The target is the phosphonate C-P lyase system protein PhnG, from unclassified Syntrophaceae.

Target sequence: MKQMPVAPGKPLPEYIMQMPERAVRKLLGLVPAEEISIVHGPQTGLVMMSALDSFEEEFYLGEVLVTEVEVEYAGCRGYGMVVGDDAIRAMARASVEAVGASSNRILRERMNRFLNAEAKKLEARRRKEDSLIARTRVDFETMKRT

Starting binder: DLRREFDEMLRRAREAGLTNEEMIQALNDFAAYAGREFREALKAAGDNPAEKAKVIREFMEVLQPILDEYAKARRRSQ

Folding the sequences together gives this model.
């Protein structure tokens, strides 16, 4: 019996950002290394995300560090741009897109099943954390600048 | 809920048939709004770690979809 897909709060590839790195590496490992090629990157860069309205309010999201990569699989391109210095997650997102656009239905479904299983774990953990948030129970990291 | 607001903005933008440049501007405008909401929510959370964690999580969850749409609009301008 196959598990039902996670009810969509988000598209499946978005969960790559929340997955532990080991799971991201397993997802990448589903694609034979000799069948995927890097077209560009992985390369870090800065994306300016700020209001440019007439007030030029002191509001300032600033420069967001991103990592971008483009890959090719079976003649299909995939592109990954992720927040942070994170080549592995950028590669994973690009690979999912490239395989998703390809004619390889078996690999596409295998990657989607992996993502769905990881998404279910992440959503269950998030629901548990939300129910347990009281004031002190969640470790969190401050946002960082580079 | 910033993610729900983003999804609604995106839906309206697509219905209006924005060009890629108009979409990039809409994304920049939303990012600025989200950043203001984030800073205000952080102030409201004060020293409460659980509230701060929730605020940070919500912001990070909208930032990546914004980036995804930015990347799409940039590629289509090619």
């Amino acid at each position: 019996m196959k598990q039902m897909p996670v009810a969509p709060g988000k598209p499946l590839p978005e969960y790559i950002m929340q997955m532990p790195e080991r799971a991201v590496r397993k997802l990448l490992g589903l694609v034979p290394a000799e069948e995927i090629s890097i077209v560009h990157g992985p390369q870090t860069g800065l994306v300016m995300m700020s209001a440019l309205d007439s007030f030029e309010e002191e509001f300032y999201l600033g420069e967001v560090l991103v990592t971008e990569v483009e890959v090719e699989y079976a003649g299909c391109r995939g592109y990954g741009m992720v927040v942070g210095d994170d080549a592995i997650r950028a590669m994973a997102r690009a690979s999912v897109e490239a395989v998703g656009a390809s004619s390889n239905r078996i690999l596409r479904e295998r990657m989607n099943r992996f993502l769905n299983a990881e998404a279910k774990k992440l959503e269950a953990r998030r629901r548990k954390e939300d129910s347990l948030i009281a004031r002190t129970r969640v470790d969190f990291e401050t946002m960082k600048r580079t | 809920d910033l993610r729900r607001e983003f999804d609604e903005m995106l839906r309206r933008a697509r219905e209006a048939g924005l060009t890629n440049e108009e979409m990039i501007q809409a994304l920049n405008d939303f990012a600025a709004y989200a950043g203001r909401e984030f800073r205000e929510a952080l102030k409201a959370a004060g020293d409460n770690p659980a509230e701060k964690a929730k605020v940070i999580r919500e912001f990070m969850e909208v930032l990546q979809p914004i980036l995804d749409e930015y990347a799409k609009a940039r590629r289509r301008s090619q």

All structures and binding outcomes here are computational predictions, and none has been measured.

## Variant 1: Q64K

The binder's Gln64, in helix 3, rests against the target's Met17 and Arg93 and hydrogen-bonds to the backbone of Met81 and Val83. Can lysine do the same job?

Prediction: The change is expected to be harmful, and no reliable pose emerges. Lysine probably cannot reproduce the amide's hydrogen bonding, and it brings positive charge near Arg93.

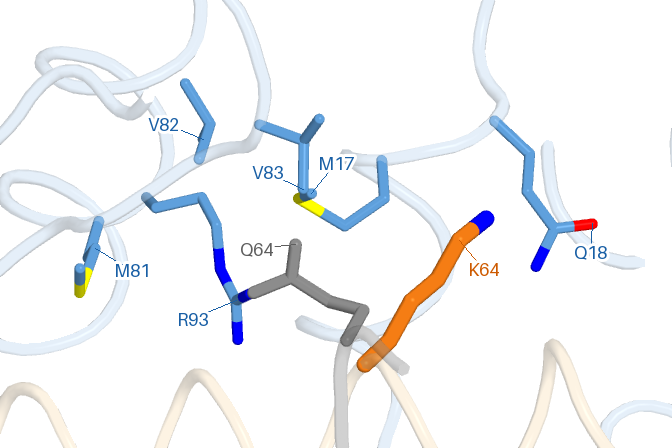
Q64K near the target's Met17, Met81, Val83 and Arg93, with the old side chain gray, the new one orange and target residues blue. Dashes in these pictures mark polar contacts in a single prediction; the text counts only contacts that most of the models share.

## Variant 2: A31K and R74E

Ala31, in binder helix 2, grazes the target's Met49 and Leu61. Arg74, in helix 3, forms a salt bridge with the target's Glu68 and a hydrogen bond with Tyr79. What do lysine and glutamate do here?

Prediction: Modelled binding is weaker, with the binder's placement uncertain. Repulsion from Glu68 or a charge against hydrophobic residues could be responsible.

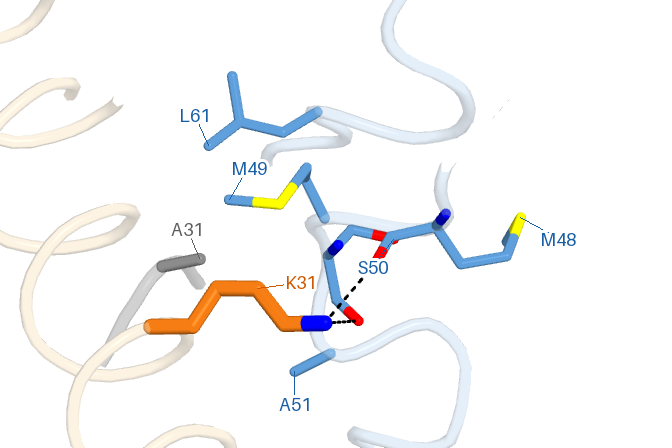
A31K beside the target's Met49 and Leu61.

## Variant 3: N48S and K52L

Neither the binder's loop residue Asn48 nor Lys52 in helix 3 keeps a steady hold on the target. Do serine and leucine make a difference?

Prediction: The pair is predicted to be harmless but no help. The new residues also lack lasting contacts, and the starting binder remains the working design.

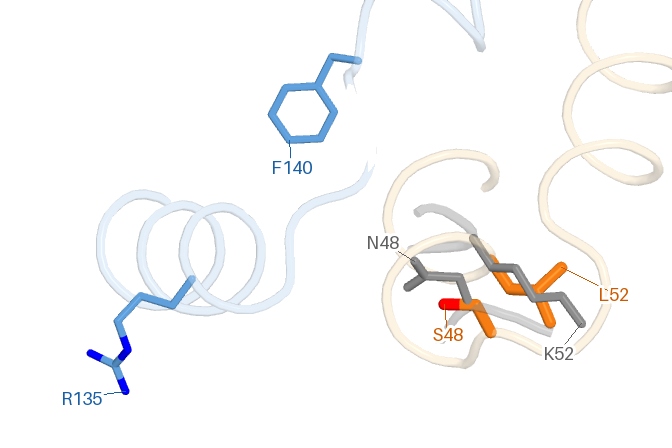
N48S and K52L with the target's Arg135 and Phe140.

## Variant 4: N28K

Asn28, in binder helix 2, brushes the target's Met48 and Ser50. How does a longer, charged lysine fare?

Prediction: The modelled interaction gets stronger, and N28K enters the working design. Lys28 lies against the target's Met49, plausibly using the hydrocarbon part of its side chain. The gain comes although binder Arg39 loses touch with Tyr60, and binder Leu67 with Met49.

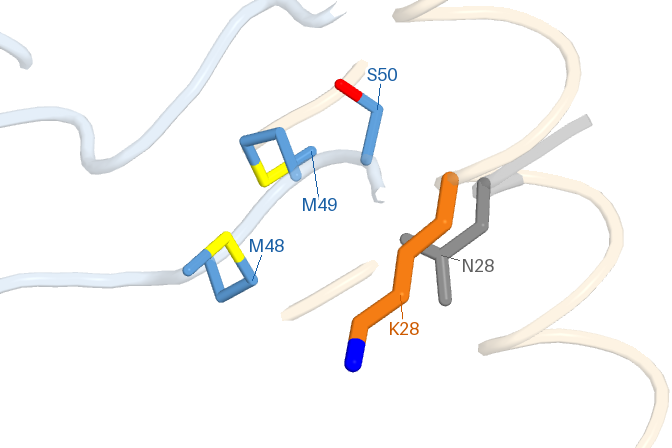
N28K beside the target's Met48, Met49 and Ser50.

## Variant 5: R39E and E61R

Arg39, in binder helix 2, leans on the target's Phe59, while Glu61, in helix 3, forms salt bridges with the target's Lys10 and Arg126. What if both charges are reversed?

Prediction: The reversals are predicted to diminish binding. Glu39 only skims Phe59 and Tyr60, and Arg61 finds no steady partner. Binder Glu51 also loses its salt bridge to Arg137, and binder Arg57 its contact with Arg126. Lost charge pairing is a likely cause, though neither change is tested alone.

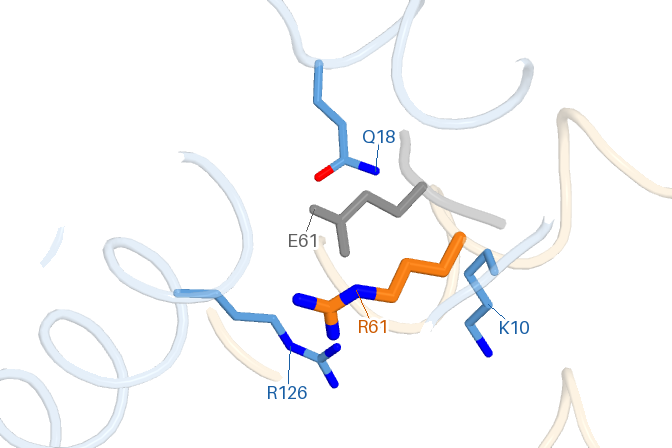
E61R near the target's Lys10 and Arg126.

## Variant 6: A32V and K54R

Ala32, in binder helix 2, lightly touches the target's Ser50. Lys54, in helix 3, sits against the target's Ile133, near the like-charged Arg137. What comes of valine and arginine?

Prediction: Computed binding is about the same, so neither is kept. Val32 nestles against the target's Ser50, Ala51 and Tyr60, while Arg54 has no lasting contact. A gain and a loss may cancel, or both may matter little.

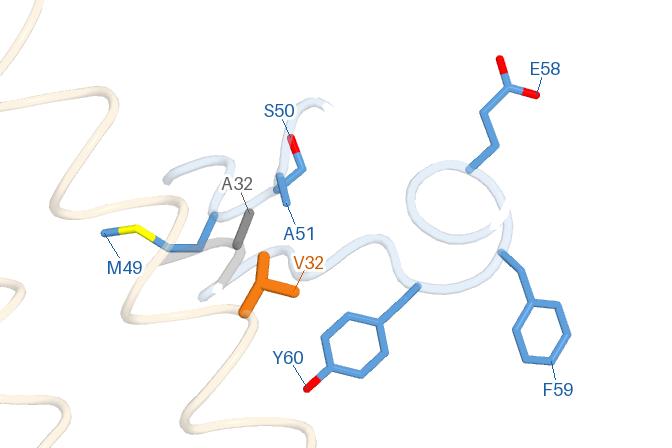
A32V near the target's Ser50, Ala51 and Tyr60.

## Variant 7: A32R and R36K

In binder helix 2, Ala32 grazes the target's Ser50 and Arg36 has no steady partner. Does putting arginine at 32 and lysine at 36 matter?

Prediction: The modelled interaction is essentially unchanged, and the working design stays. Arg32 rests on Ser50 and Lys36 remains unengaged, suggesting that extra contact with Ser50 is worth little.

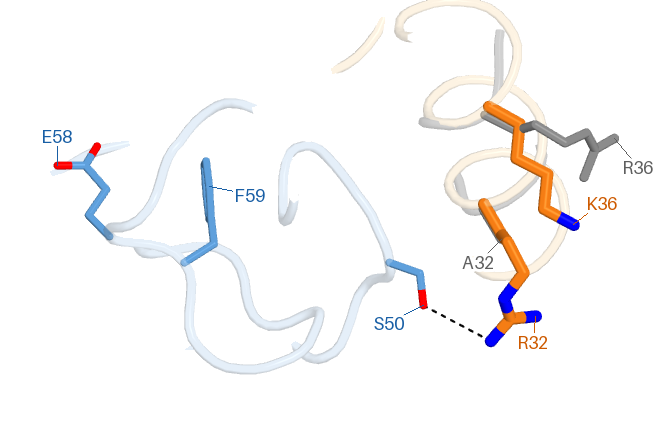
A32R and R36K near the target's Ser50, Glu58 and Phe59.

## Variant 8: D29R

Asp29, in binder helix 2, makes no consistent contact with the target. What happens when it turns positive?

Prediction: D29R is predicted to boost binding and is carried forward. Arg29 merely brushes the target's Ala51, and the bridge from binder Glu51 to Arg137 is lost, so direct contacts do not explain the gain. Positive charge may suit the target loop carrying Asp53 and Glu56.

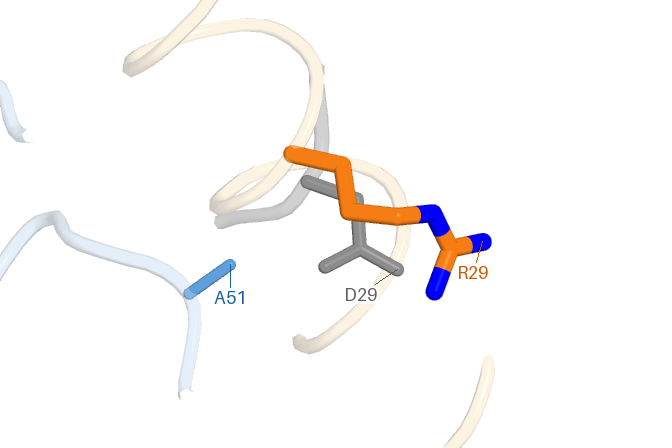
D29R beside the target's Ala51.

## Variant 9: R29M

The binder's new Arg29 only grazes the target's Ala51. Would methionine, also long but uncharged, serve as well?

Prediction: Predicted binding is weaker, so arginine stays. Met29 touches Ala51 just as lightly. With both aspartate and methionine behind arginine, charge seems more important here than length alone.

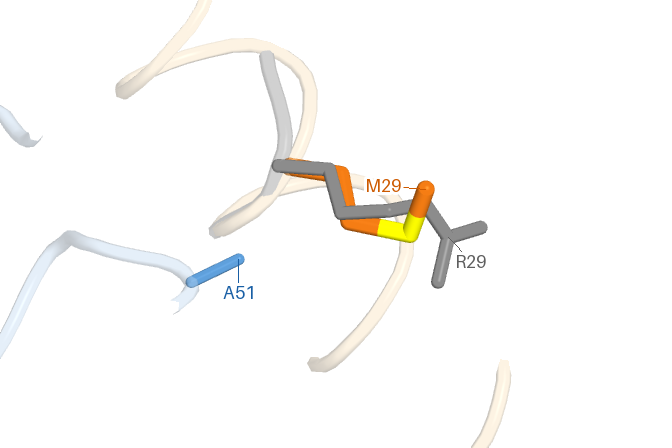
R29M beside the target's Ala51.

## Variant 10: R36F

Arg36, in binder helix 2, has no steady target contact. What does an aromatic ring do in its place?

Prediction: The change is expected to be harmless, without benefit, and is not kept. Phe36 finds no lasting partner either. Elsewhere, binder Tyr70 gains contact with Met81 and binder Arg75 a salt bridge with Glu97, apparently to little net effect.

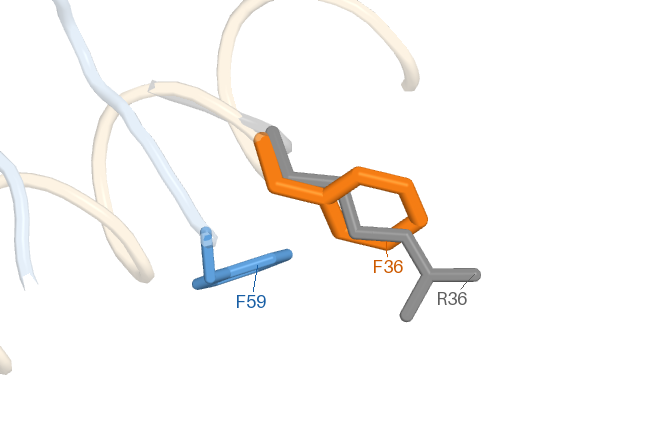
R36F with the target's Phe59.

## Variant 11: L67K

Leu67, in binder helix 3, presses against the target's strand residues Val66, Met81, Val82 and Val83. Can lysine take its seat?

Prediction: The modelled interaction gets much weaker, and no dependable binding arrangement is found. Burying a charge on this hydrophobic patch would cost lysine its surrounding water, with no acidic partner to compensate.

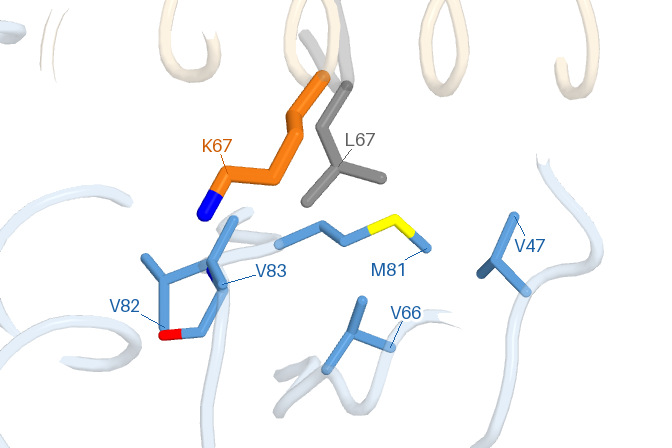
L67K laid onto the earlier design's pose, near the target's Val66, Met81, Val82 and Val83.

## Variant 12: R3K and R36P

Arg3, in binder helix 1, forms a salt bridge with the target's Glu14, while Arg36 in helix 2 lacks a steady contact. How do lysine and proline fare?

Prediction: Together they are predicted to be very harmful, leaving the pose unresolved. Lysine and phenylalanine were tolerated at 36, so proline's tendency to disrupt helices is a reasonable suspect. A poorer salt bridge from Lys3 cannot be excluded.

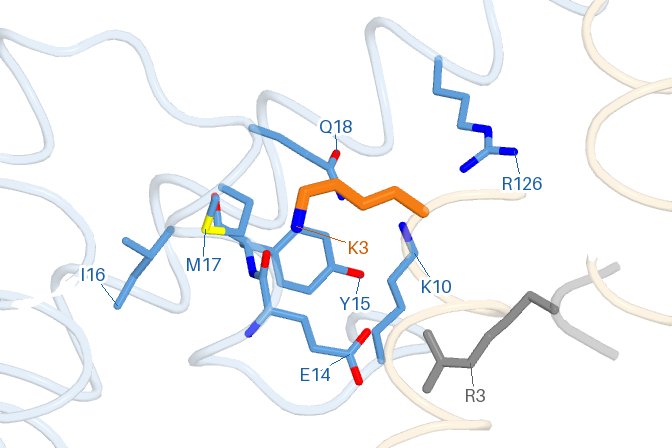
R3K laid onto the earlier design's pose, near the target's Lys10, Glu14 and Met17.

## Variant 13: M60F and Y70S

In binder helix 3, Met60 contacts the target's Val83, and Tyr70 covers Val47 and Met49. What follows from enlarging the first and shrinking the second?

Prediction: Computed binding is far weaker, and the binder cannot be placed with confidence. Serine may leave hydrophobic surface uncovered, the rigid phenylalanine may crowd Val83, or both.

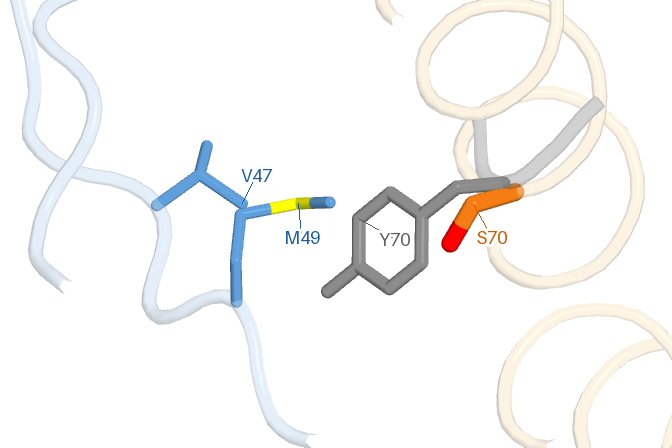
Y70S beside the target's Val47 and Met49.

## Variant 14: L63E and Q64I

In binder helix 3, Leu63 rests on the target's Val83. Its neighbor Gln64 touches Met17 and Arg93 and hydrogen-bonds to the backbone of Met81 and Val83. Can glutamate and isoleucine replace them?

Prediction: The pair is predicted to diminish binding sharply, with no trustworthy pose. Glutamate would put charge against a valine, and isoleucine's side chain cannot hydrogen-bond. Either could explain the loss.

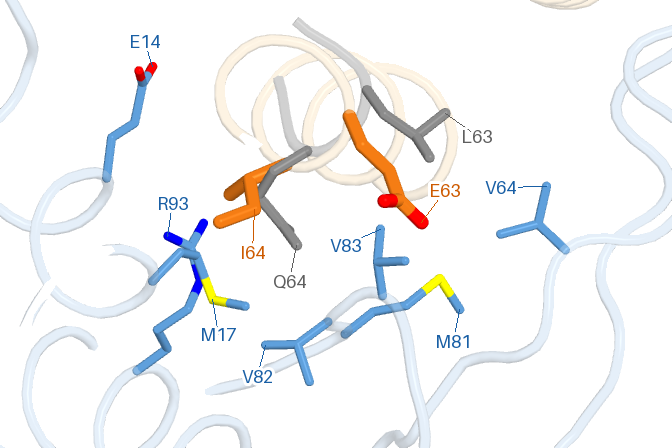
L63E and Q64I laid onto the earlier design's pose, near the target's Met17, Met81, Val83 and Arg93.

## Variant 15: A32G and L67I

Ala32, in binder helix 2, now skims the target's Tyr60, and Leu67, in helix 3, sits on Val66, Met81, Val82 and Val83. What do glycine and isoleucine bring?

Prediction: The pair is predicted to be helpful, and both join the working design. Gly32 still skims Tyr60, while Ile67 keeps Val66, Met81 and Val83 but leaves Val82. Isoleucine's branching may fit better, though this variant cannot separate the two changes.

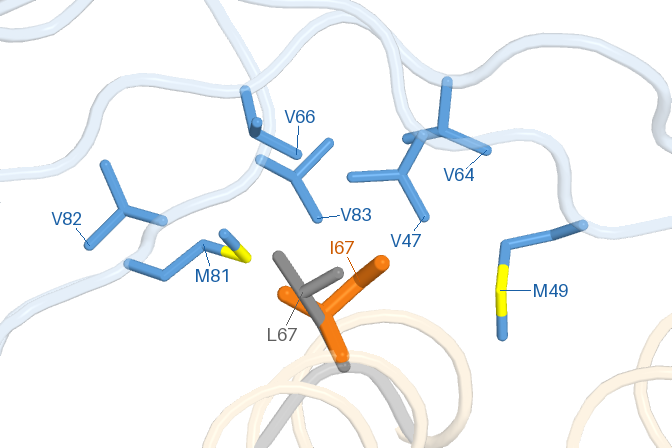
L67I among the target's Val64, Val66, Met81, Val82 and Val83.

## Variant 16: A50L and D68T

In binder helix 3, Ala50 touches the target's Ile133. Asp68 forms a salt bridge with the target's Arg93 but also lies near the negative Glu14. What happens with leucine and threonine?

Prediction: Predicted binding is stronger, and both are carried forward. Leu50 rests on Thr136, Thr68 hydrogen-bonds to Arg93, and binder Gln64 gains packing against Val83. The benefit could come from the larger hydrophobic side chain, relief of repulsion from Glu14, or both.

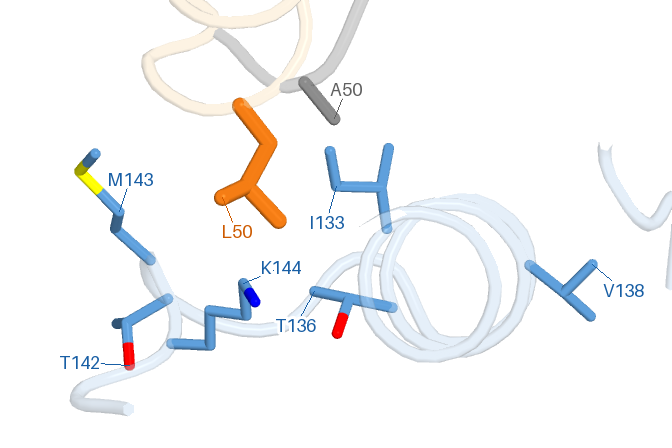
A50L near the target's Ile133 and Thr136.

## Variant 17: I67L

The binder's Ile67 now contacts the target's Val64, Val66, Met81 and Val83. Does it matter if leucine returns?

Prediction: The modelled interaction gets weaker, so isoleucine stays. Leu67 touches Met49, Val66 and Val83 but misses Val64 and Met81. Binder Leu63 also loses Val64, and binder Gln64 its packing on Val83. This single change suggests that shape matters here, and that isoleucine contributed in variant 15.

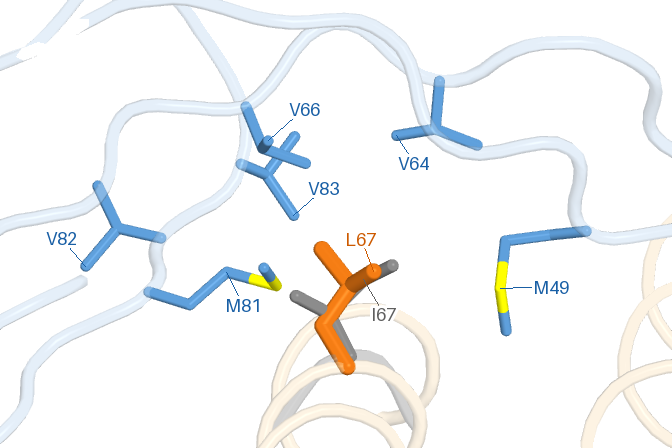
I67L among the target's Met49, Val64, Val66, Met81 and Val83.

## What this target wants

The best design is variant 16, carrying N28K, D29R, A32G, A50L, L67I and D68T. Its interface is modelled with confidence, and its predicted binding is far stronger than the starting binder's.

Final binder: DLRREFDEMLRRAREAGLTNEEMIQALKRFAGYAGREFREALKAAGDNPLEKAKVIREFMEVLQPIITEYAKARRRSQ

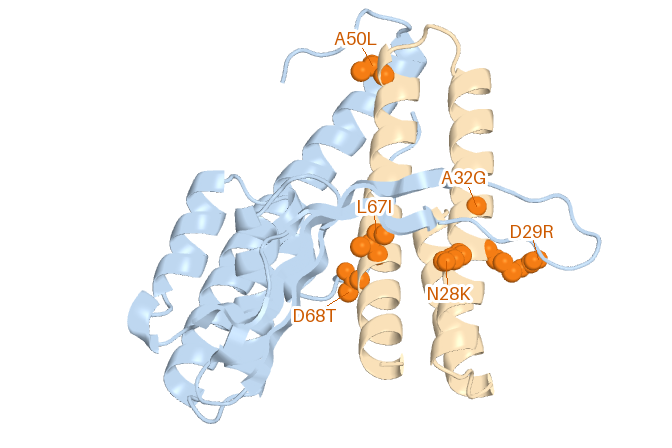
The final complex, with the target pale blue, the binder pale orange and side chains that differ from the start as orange spheres.

The predictions favor a hydrophobic face on binder helix 3, with Leu63, Ile67 and Tyr70 covering the target's Val47, Val64, Val66, Met81 and Val83. Position 67 does best with isoleucine among the residues tried, and position 64 with glutamine, whose amide bonds to the target's backbone.

Around this core, the models favor complementary charges: binder Arg3 with the target's Glu14, Glu61 with Lys10 and Arg126, and Arg74 with Glu68, though none was changed alone. Helix 2 benefits from Lys28 against the target's Met49 and from Arg29, which forms salt bridges with Asp53 and Glu56 in the final model. Leu50 and the neutral, polar Thr68 are favored as a pair.

The predictions argue against lysine at 64 or 67 and, less certainly, against charge at 63, a small residue at 70, reversed salt bridges and proline within helix 2. Binder positions 32, 48 and 52 appear more forgiving, as does 36 apart from proline.